Student: Which surface of the target does this antibody Fv cover?

Tutor: A patch of helices and adjoining loops on the bacterial ribonuclease VapC. Nothing here is measured: structures and outcomes alike are computed predictions.

Student: The target sequence is: MTPDVNVLVAAFRSDHPHHIVARPWLEQAVAAVSSGTTLTVMPMVVASFLRLVTSPRIFRSPTPIEQAVDFVDALLAVPGVQLMELGSEWPRLRRLCLDKQFAGNLLPDAWLAAAVVHSGEHLVSFDRDFRKSINRAHFTLLEASA

The starting design is: VH: EVKLLESGPGLVQPSQTLSLTCTVSGFDFTFYDDSWVRQPPGKGLEWIAAISDDGSTTYNSALKSRLSINRDTSKSQVFLKMNSLQTEDTAIYFCTRSVLRTGLRYWGPGTMVTVSS VL: DIQMTQSPPSLSASLGDKVTITCQASQDISKYLAWYQQKPGKAPRQLIRYISMLNLGTPSRFSGSGSGRDFSFSISNVASEDIASYYCLQFYSGYTFGAGTKLEIK

Backbone model:
């Protein structure tokens, strides 16, 4: 399975509104890797994570870049956590752009959706809009607090 | 920037209890643990105890019977108690933080504790 | 508890030398090994984590290698600012430092 950026940001920042849901999810996902499941991290999700947690426009006390990198390094160091190699998803992203008219601010999510579908991964996100581009069999919506 | 600062009594008598405080600032995220590490004069580093952000604790097994680590998250403070002090407990005591499992990444300057009658 | 055997306890080197320090763990610790530099009167500084990953600000003349139980740390082109004590740390289960290696320049 692979987490969307909003899951990683929420798990990492204790001041995020969805922290209480995202942190247990990430802890369980990491723990399950030692028992034979896989946790895949997408490169575009890493880039967005680093941008978001270091942004003073988003967080009153933004994370210094060194600490944000420390978190990513720690996650990728867990045996069985892998950073996905990308590039071969381009034909699917191209089709989404032409068929669904995804443009502008929709493109980062379209790329993630294309990568998830192309690789056969399972996306976990707080964003229900991924239901428009990813089959339910490959997508889990995390609910903001019960 | 992340800062850790230790405070303690300086001089303590044998058989008494050591109480140390570490104050952490500049840190607004999760997946960390805080440790105490000591260094006797002229000697190497010895890890003592840790407390994670979820409150779970671990101790150096050789010292465990004398140790207690606690925290106050509202004040961003970590506390160490060590009972039954002996002169061999004379050391610089460091507070240090690990972010997730990156090893002991962030360090305070240390505080000297002398155990002497 | 996991034991860490670090050697040698001290090194004397000339400027520009290559030096190597070793650590052996009492069990497999996977990749959970870090290296620290401590200058006199200062707190330790983590130079390397996960065996070989240089931290920000660590000069590229520092390197780490190894796997499982056996690990090495090297300084190429030793400089005067490298005078320090060096420690390995396992963080696979709890934390254990090696005994340390004091580097002096002759």
């Amino acid at each position: 399975m692979t987490p969307d950026v909003n899951v990683l940001v929420a798990a990492f920042r204790s001041d995020h509104p969805h922290h209480i849901v995202a942190r247990p999810w990430l802890e369980q996902a990491v723990a399950a890797v030692s028992s034979g499941t896989t946790l895949t991290v997408m490169p575009m999700v890493v880039a967005s994570f680093l941008r978001l947690v270091t942004s003073p426009r988003i967080f009153r006390s933004p994370t210094p870049i060194e600490q944000a990198v420390d978190f990513v390094d720690a996650l990728l160091a867990v045996p069985g956590v892998q950073l996905m190699e990308l590039g071969s998803e381009w034909p699917r992203l191209r089709r989404l752009c032409l068929d669904k008219q995804f443009a502008g601010n929709l493109l980062p999510d379209a790329w993630l959706a294309a990568a998830v579908v192309h690789s056969g991964e399972h996306l976990v996100s707080f964003d229900r809009d991924f239901r428009k581009s990813i089959n339910r069999a490959h997508f889990t919506l995390l609910e903001a607090s019960a | 920037e992340v800062k850790l600062l230790e405070s303690g009594p300086g001089l303590v008598q044998p058989s008494q209890t050591l109480s140390l405080t570490c104050t952490v600032s500049g840190f607004d995220f999760t997946f960390y643990d805080d440790s105490w590490v000591r260094q006797p004069p002229g000697k190497g580093l010895e890890w003592i105890a840790a407390i994670s952000d979820d409150g779970s604790t671990t101790y150096n097994s050789a010292l465990k019977s004398r140790l207690s680590i606690n925290r106050d998250t509202s004040k961003s403070q970590v506390f160490l108690k060590m009972n039954s002090l002996q002169t061999e407990d004379t050391a610089i005591y460091f507070c240090t933080r690990s972010v997730l499992r990156t090893g002991l990444r962030y360090w305070g300057p240390g505080t000297m504790v002398t155990v002497s009658s | 508890d996991i034991q860490m055997t670090q050697s040698p306890p001290s090194l004397s080197a000339s400027l520009g030398d290559k030096v190597t320090i070793t650590c052996q763990a009492s069990q497999d610790i996977s990749k959970y090994l870090a290296w620290y530099q401590q200058k006199p009167g200062k707190a330790p500084r983590q130079l390397i984590r996960y065996i070989s990953m240089l931290n920000l600000g660590t000069p590229s003349r520092f390197s780490g290698s190894g796997s499982g139980r056996d690990f090495s740390f090297s300084i190429s082109n030793v400089a005067s600012e490298d005078i320090a004590s060096y420690y390995c740390l396992q963080f696979y289960s709890g934390y254990t430092f090696g005994a340390g290696t004091k580097l002096e320049i002759k």

Numbering runs sequentially along each chain. Compare heavy-chain p.Asp28Asn with this start, which has no reliable pose: which is predicted to bind more tightly?

Tutor: The mutant, which becomes the parent sequence, the design that later substitutions build on. Asn28 lies against target Arg13 and hydrogen-bonds to it and to the Ser61 backbone. An amide can donate hydrogen bonds as well as accept them, which may suit these loops.

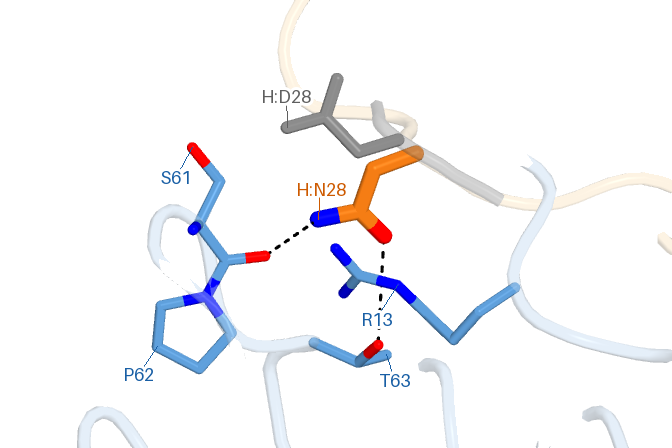
Heavy-chain p.Asp28Asn near target Arg13 and Ser61, with the old side chain gray, the new orange and target residues blue. Only one of the repeated predictions is pictured each time, with dashes for its possible hydrogen bonds; a bond that most other predictions lack is treated as absent in the text.

Student: Heavy-chain Thr102 touches target Ala74, and heavy-chain Arg105 salt-bridges Glu66 and Asp70. Would p.Thr102Met with p.Arg105Tyr hurt the modelled grip?

Tutor: Yes, predicted binding weakens greatly, leaving no dependable pose. Losing the salt bridges is a plausible cause, though either substitution could be responsible.

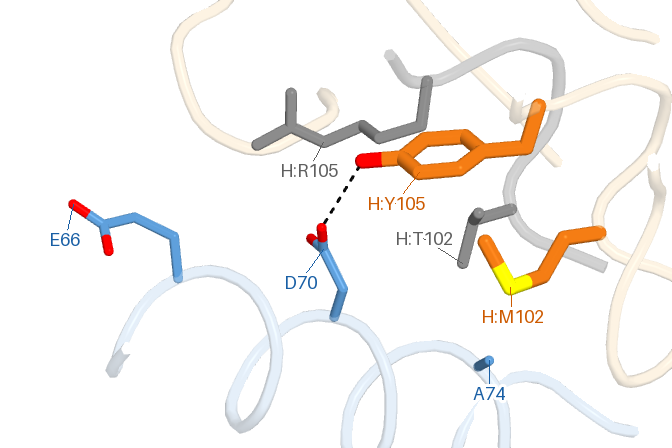
Heavy-chain p.Arg105Tyr and p.Thr102Met with target Glu66, Asp70 and Ala74.

Student: Heavy-chain Tyr106 rests on target Gln67 and hydrogen-bonds to Asp70. Is p.Tyr106Leu expected to bind less well?

Tutor: Yes, far weaker binding is predicted, and the pose becomes uncertain. Leucine lacks the ring and hydroxyl that probably help seat this loop.

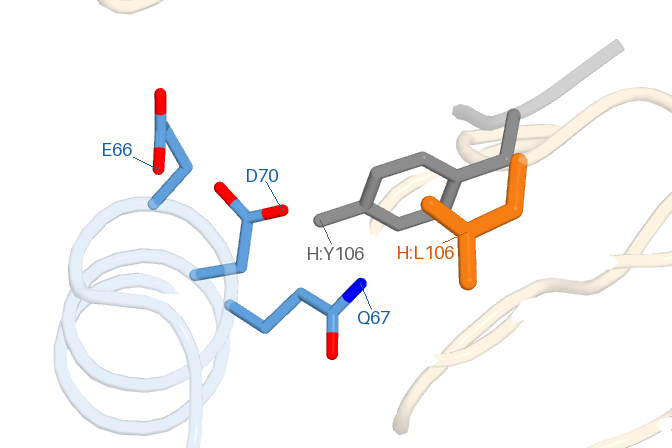
Heavy-chain p.Tyr106Leu with target Glu66, Gln67 and Asp70.

Student: In the heavy chain, Phe29 touches target Phe12 and Gln67; Thr30 hydrogen-bonds to the Ala11 and Phe12 backbones and touches His19; Asp54 has no stable partner. How would you rate p.Phe29Tyr, p.Thr30Ala and p.Asp54Arg together for computed affinity?

Tutor: Positive, by prediction, and all three carry forward. Tyr29 adds a hydrogen bond to target Gln67, while Ala30 keeps only the Phe12 backbone bond. Arg54 salt-bridges target Glu27 and lies against Arg23 despite their like charges. The new polar pairings may outweigh the losses.

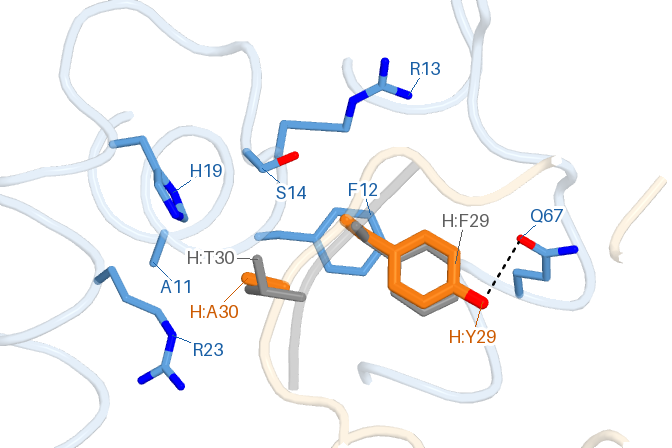
Heavy-chain p.Thr30Ala and p.Phe29Tyr with target Ala11, Phe12, His19 and Gln67.

Student: Heavy-chain Asp53 salt-bridges target Arg23. Which is expected to bind more tightly, the p.Asp53Glu mutant or the parent sequence?

Tutor: Neither; they look equivalent in the predictions, so Asp53 stays. Glutamate keeps the bridge, although heavy-chain Arg54 stops packing against Arg23. Charge seems to matter more than length here.

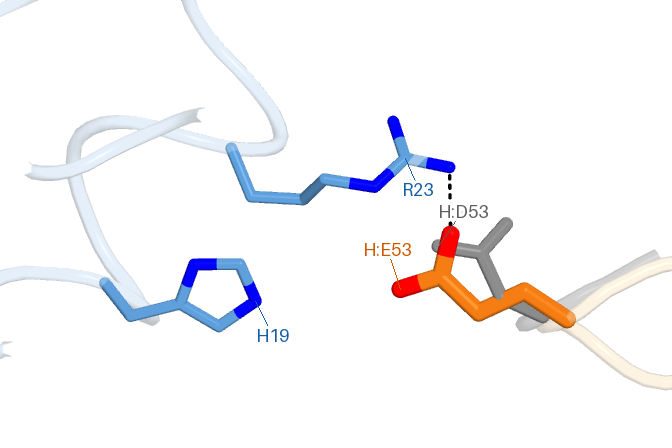
Heavy-chain p.Asp53Glu with target His19 and Arg23.

Student: Heavy-chain Gly55 makes no lasting contact, and heavy-chain Val99 grazes target Ala74. Would p.Gly55Asp with p.Val99Ile loosen the predicted hold?

Tutor: No, the modelled hold improves, and both join the parent sequence. Asp55 finds no partner, but Ile99 nestles against target Gln67, Asp70 and Phe71. Its extra carbon plausibly fills space along the helix, though its effect is not isolated.

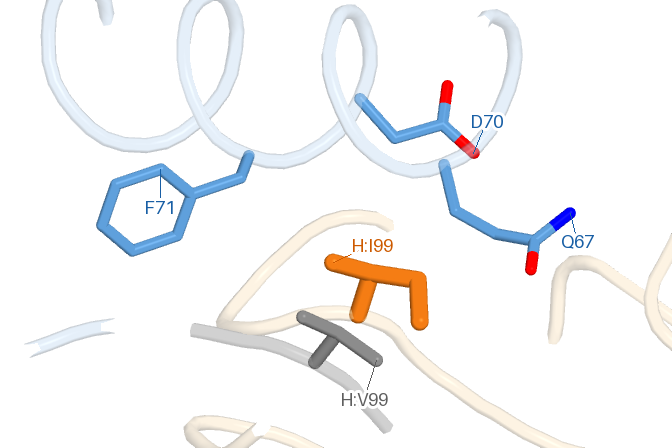
Heavy-chain p.Val99Ile with target Gln67, Asp70 and Phe71.

Student: Heavy-chain Leu100 packs against target Phe71, Ala74 and Leu75. Is weaker binding predicted for p.Leu100Ile?

Tutor: No, better binding is expected, and it is kept. Ile100 only brushes Ala74, while heavy-chain Ile99 gains target Phe12 and loses Gln67. Branching nearer the backbone might reshape the loop, but the contacts do not clearly explain the gain.

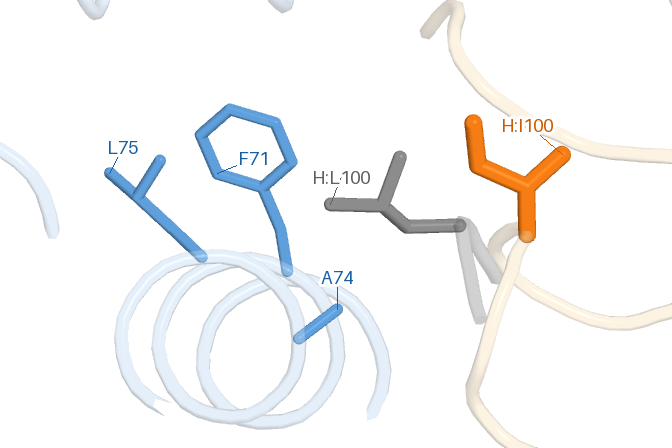
Heavy-chain p.Leu100Ile with target Phe71, Ala74 and Leu75.

Student: Heavy-chain Asp53 and Arg54 salt-bridge target Arg23 and Glu27, respectively. Is p.Asp53Asn with p.Arg54Ala positive, negative or null for predicted affinity?

Tutor: Strongly negative, as computed. Asn53 hydrogen-bonds to Arg23 and Ala54 scarcely reaches it. Both salt bridges vanish, suggesting that this helix favors complementary charges.

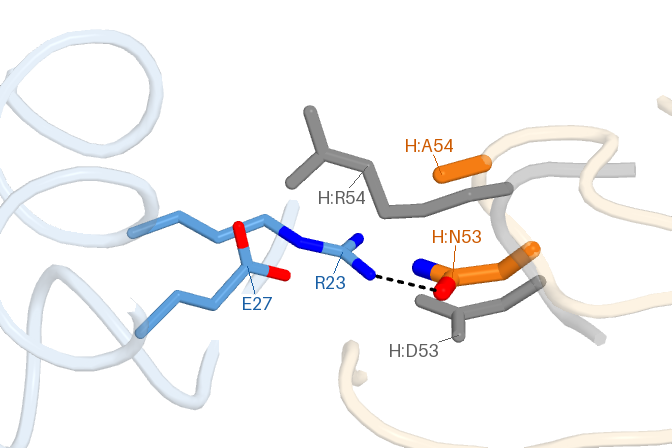
Heavy-chain p.Arg54Ala and p.Asp53Asn with target Arg23 and Glu27.

Student: Light-chain Tyr32 skims target Ala77, Val78 and Pro79. Between p.Tyr32Ile and the parent sequence, which is expected to bind better?

Tutor: The parent sequence is predicted to. Ile32 has no consistent contact, and heavy-chain Tyr106 loses its hydrogen bond to target Asp70. Even a lightly touching ring may help orient the antibody.

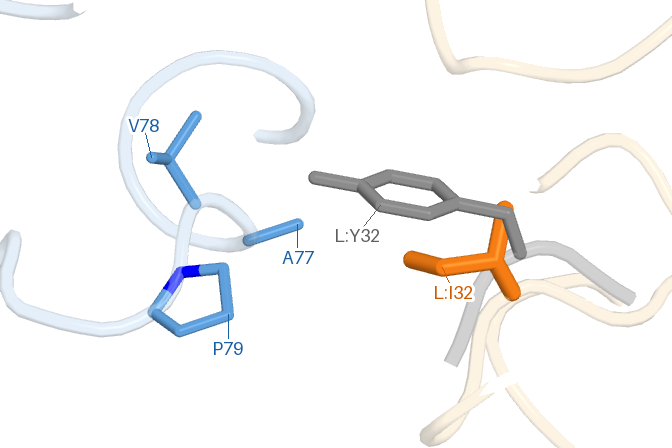
Light-chain p.Tyr32Ile with target Ala77, Val78 and Pro79.

Student: In the heavy chain, Ala30 shares a backbone hydrogen bond with target Phe12; Ile99 contacts Phe12, Asp70 and Phe71; Thr102 now touches Asp70. Would p.Ala30Pro, p.Ile99Arg and p.Thr102Tyr together hurt the predicted grip?

Tutor: Yes, modelled binding falls sharply, with no trustworthy pose. Proline cannot donate a backbone hydrogen bond, arginine brings charge to a partly aromatic patch, and tyrosine adds bulk. Any could contribute.

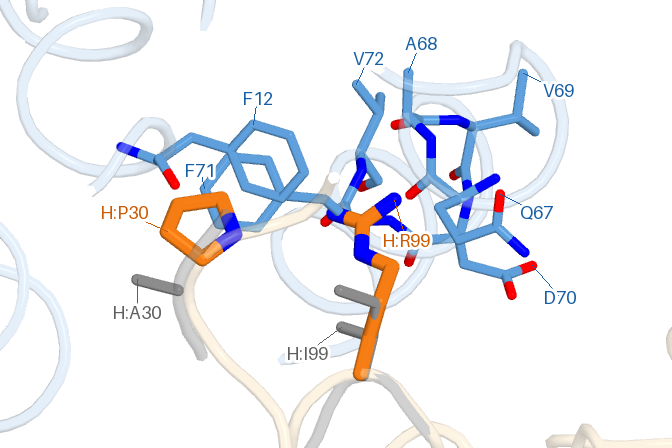
Heavy-chain p.Ile99Arg and p.Ala30Pro, overlaid on the parent sequence's pose, with target Phe12, Asp70 and Phe71.

Student: Heavy-chain Arg105 salt-bridges target Asp70, light-chain Ser30 grazes Pro79, and light-chain Tyr50 covers Asp73 and Ala77. Is poorer binding expected with p.Arg105Val, p.Ser30Leu and p.Tyr50Gly?

Tutor: Yes, much poorer binding is predicted. None of the new residues holds a contact. The lost salt bridge and aromatic packing probably matter, in unknown proportions.

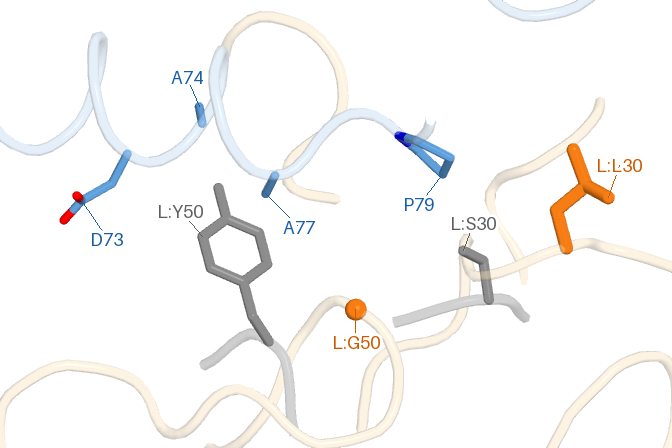
Light-chain p.Tyr50Gly and p.Ser30Leu with target Asp73, Ala77 and Pro79.

Student: Heavy-chain Tyr106 engages target Gln67 and Asp70, and light-chain Tyr50 meets Asp73 and Ala77. How does p.Tyr106Trp with p.Tyr50Lys rate?

Tutor: Very negative for predicted affinity, without a settled pose. Tryptophan may fit poorly, and lysine may not replace a ring's packing, even beside an acid.

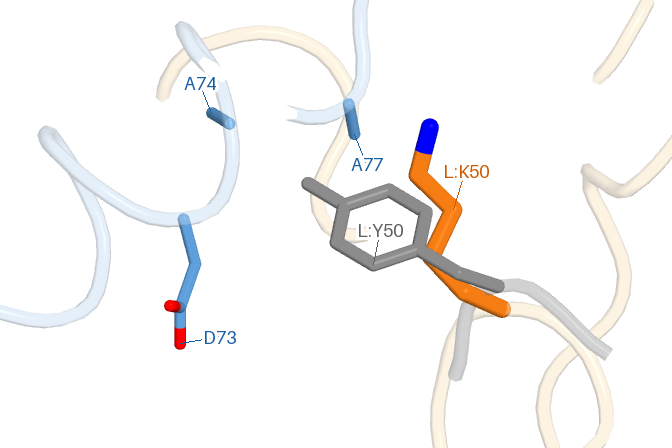
Light-chain p.Tyr50Lys with target Asp73, Ala74 and Ala77.

Student: Heavy-chain Ala30 bonds to target Phe12's backbone, while heavy-chain Phe31 sits among Ala11, Phe12, Arg23, Leu26, Glu27 and Phe71. Compare p.Ala30Leu plus p.Phe31Met with the parent sequence: which is expected to hold tighter?

Tutor: The parent sequence, by prediction. Leu30 touches target Phe12 and Gln67 but loses the backbone bond, and Met31 retains only Phe12 and Arg23. Leucine may displace the loop, or methionine may fill the ring's place poorly.

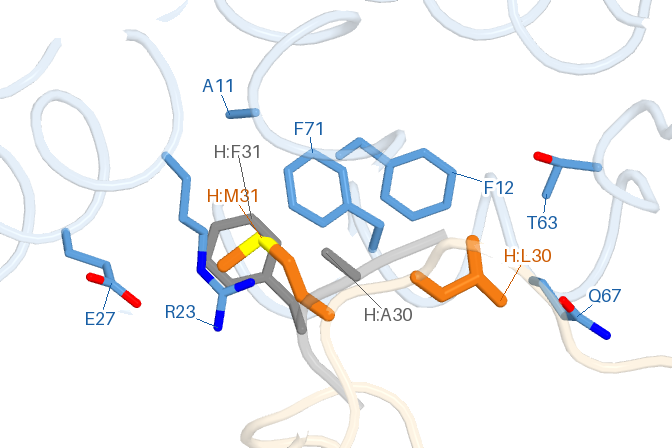
Heavy-chain p.Phe31Met and p.Ala30Leu with target Phe12, Arg23, Gln67 and Phe71.

Student: Heavy-chain Phe31 occupies that same niche, light-chain Ser30 grazes target Pro79, and light-chain framework Arg49 salt-bridges Asp70 and Asp73. Would p.Phe31Tyr, p.Ser30Ile and p.Arg49Thr weaken the modelled grip?

Tutor: Yes, they are predicted to. Tyr31 loses target Ala11 and Glu27, Ile30 settles against Pro79, and Thr49 forms neither bridge. The missing charge or the added hydroxyl on the ring could explain it.

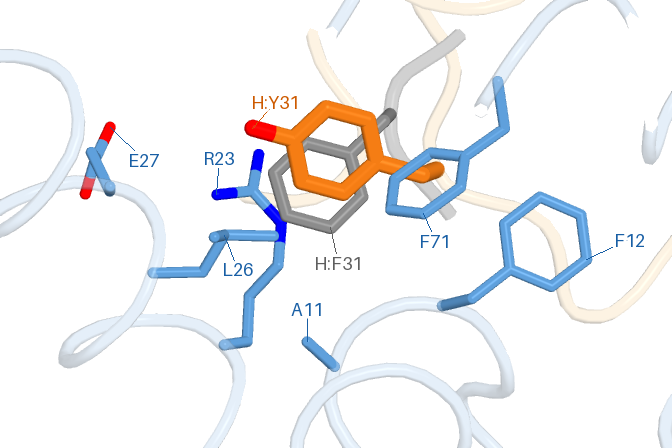
Heavy-chain p.Phe31Tyr with target Phe12, Arg23, Leu26 and Phe71.

Student: Heavy-chain Tyr32 has no regular partner, and light-chain Met53 just reaches target Asp73. Is p.Tyr32Leu with p.Met53Thr predicted to bind less well?

Tutor: No, better binding is expected, and both are kept. Leu32 brushes target Gln67 and Thr53 makes no stable contact, while heavy-chain Val2 and Tyr29 gain packing against target Pro64. The benefit may be indirect, as the substituted residues' own contacts do not explain it.

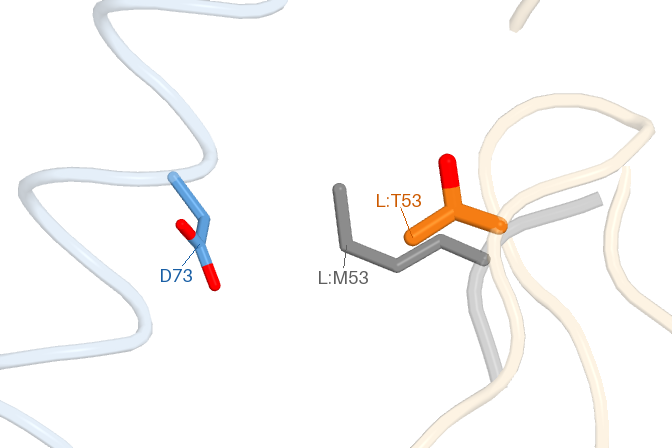
Light-chain p.Met53Thr with target Asp73.

Student: Which design is best overall?

Tutor: That mutant, with a confidently modelled interface and far better predicted binding than the start. It carries heavy-chain p.Asp28Asn, p.Phe29Tyr, p.Thr30Ala, p.Tyr32Leu, p.Asp54Arg, p.Gly55Asp, p.Val99Ile and p.Leu100Ile, plus light-chain p.Met53Thr.

Its sequence is: VH: EVKLLESGPGLVQPSQTLSLTCTVSGFNYAFLDDSWVRQPPGKGLEWIAAISDRDSTTYNSALKSRLSINRDTSKSQVFLKMNSLQTEDTAIYFCTRSIIRTGLRYWGPGTMVTVSS VL: DIQMTQSPPSLSASLGDKVTITCQASQDISKYLAWYQQKPGKAPRQLIRYISTLNLGTPSRFSGSGSGRDFSFSISNVASEDIASYYCLQFYSGYTFGAGTKLEIK

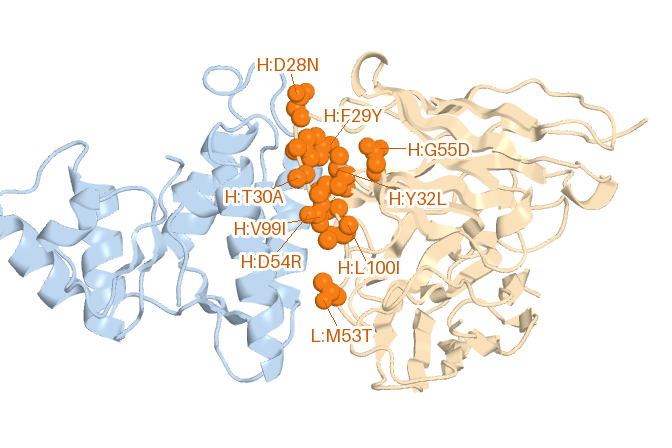
The final complex, with the target pale blue, the binder pale orange and side chains differing from the start as orange spheres.

Student: So what does this target want from a binder?

Tutor: Around target Phe12 and Phe71, the predictions favor hydrophobic packing from heavy-chain Tyr29, Phe31 and Ile99. Alongside, they favor a neutral amide at heavy-chain 28 and a small residue at 30, both making backbone hydrogen bonds to the target.

They also favor matched charges: an acid at heavy-chain 53 for target Arg23, heavy-chain Arg54 for Glu27, heavy-chain Arg105 for Asp70, and light-chain Arg49 for Asp70 and Asp73. Tyrosine is preferred at heavy-chain 106, against target Gln67, and at light-chain 32 and 50, near Ala77.

They disfavor removing those charges, replacing those rings, or putting proline or leucine at heavy-chain 30. Among these warnings, only those for heavy-chain Tyr106 and light-chain Tyr32 rest on single substitutions; the rest are inferred from combined changes.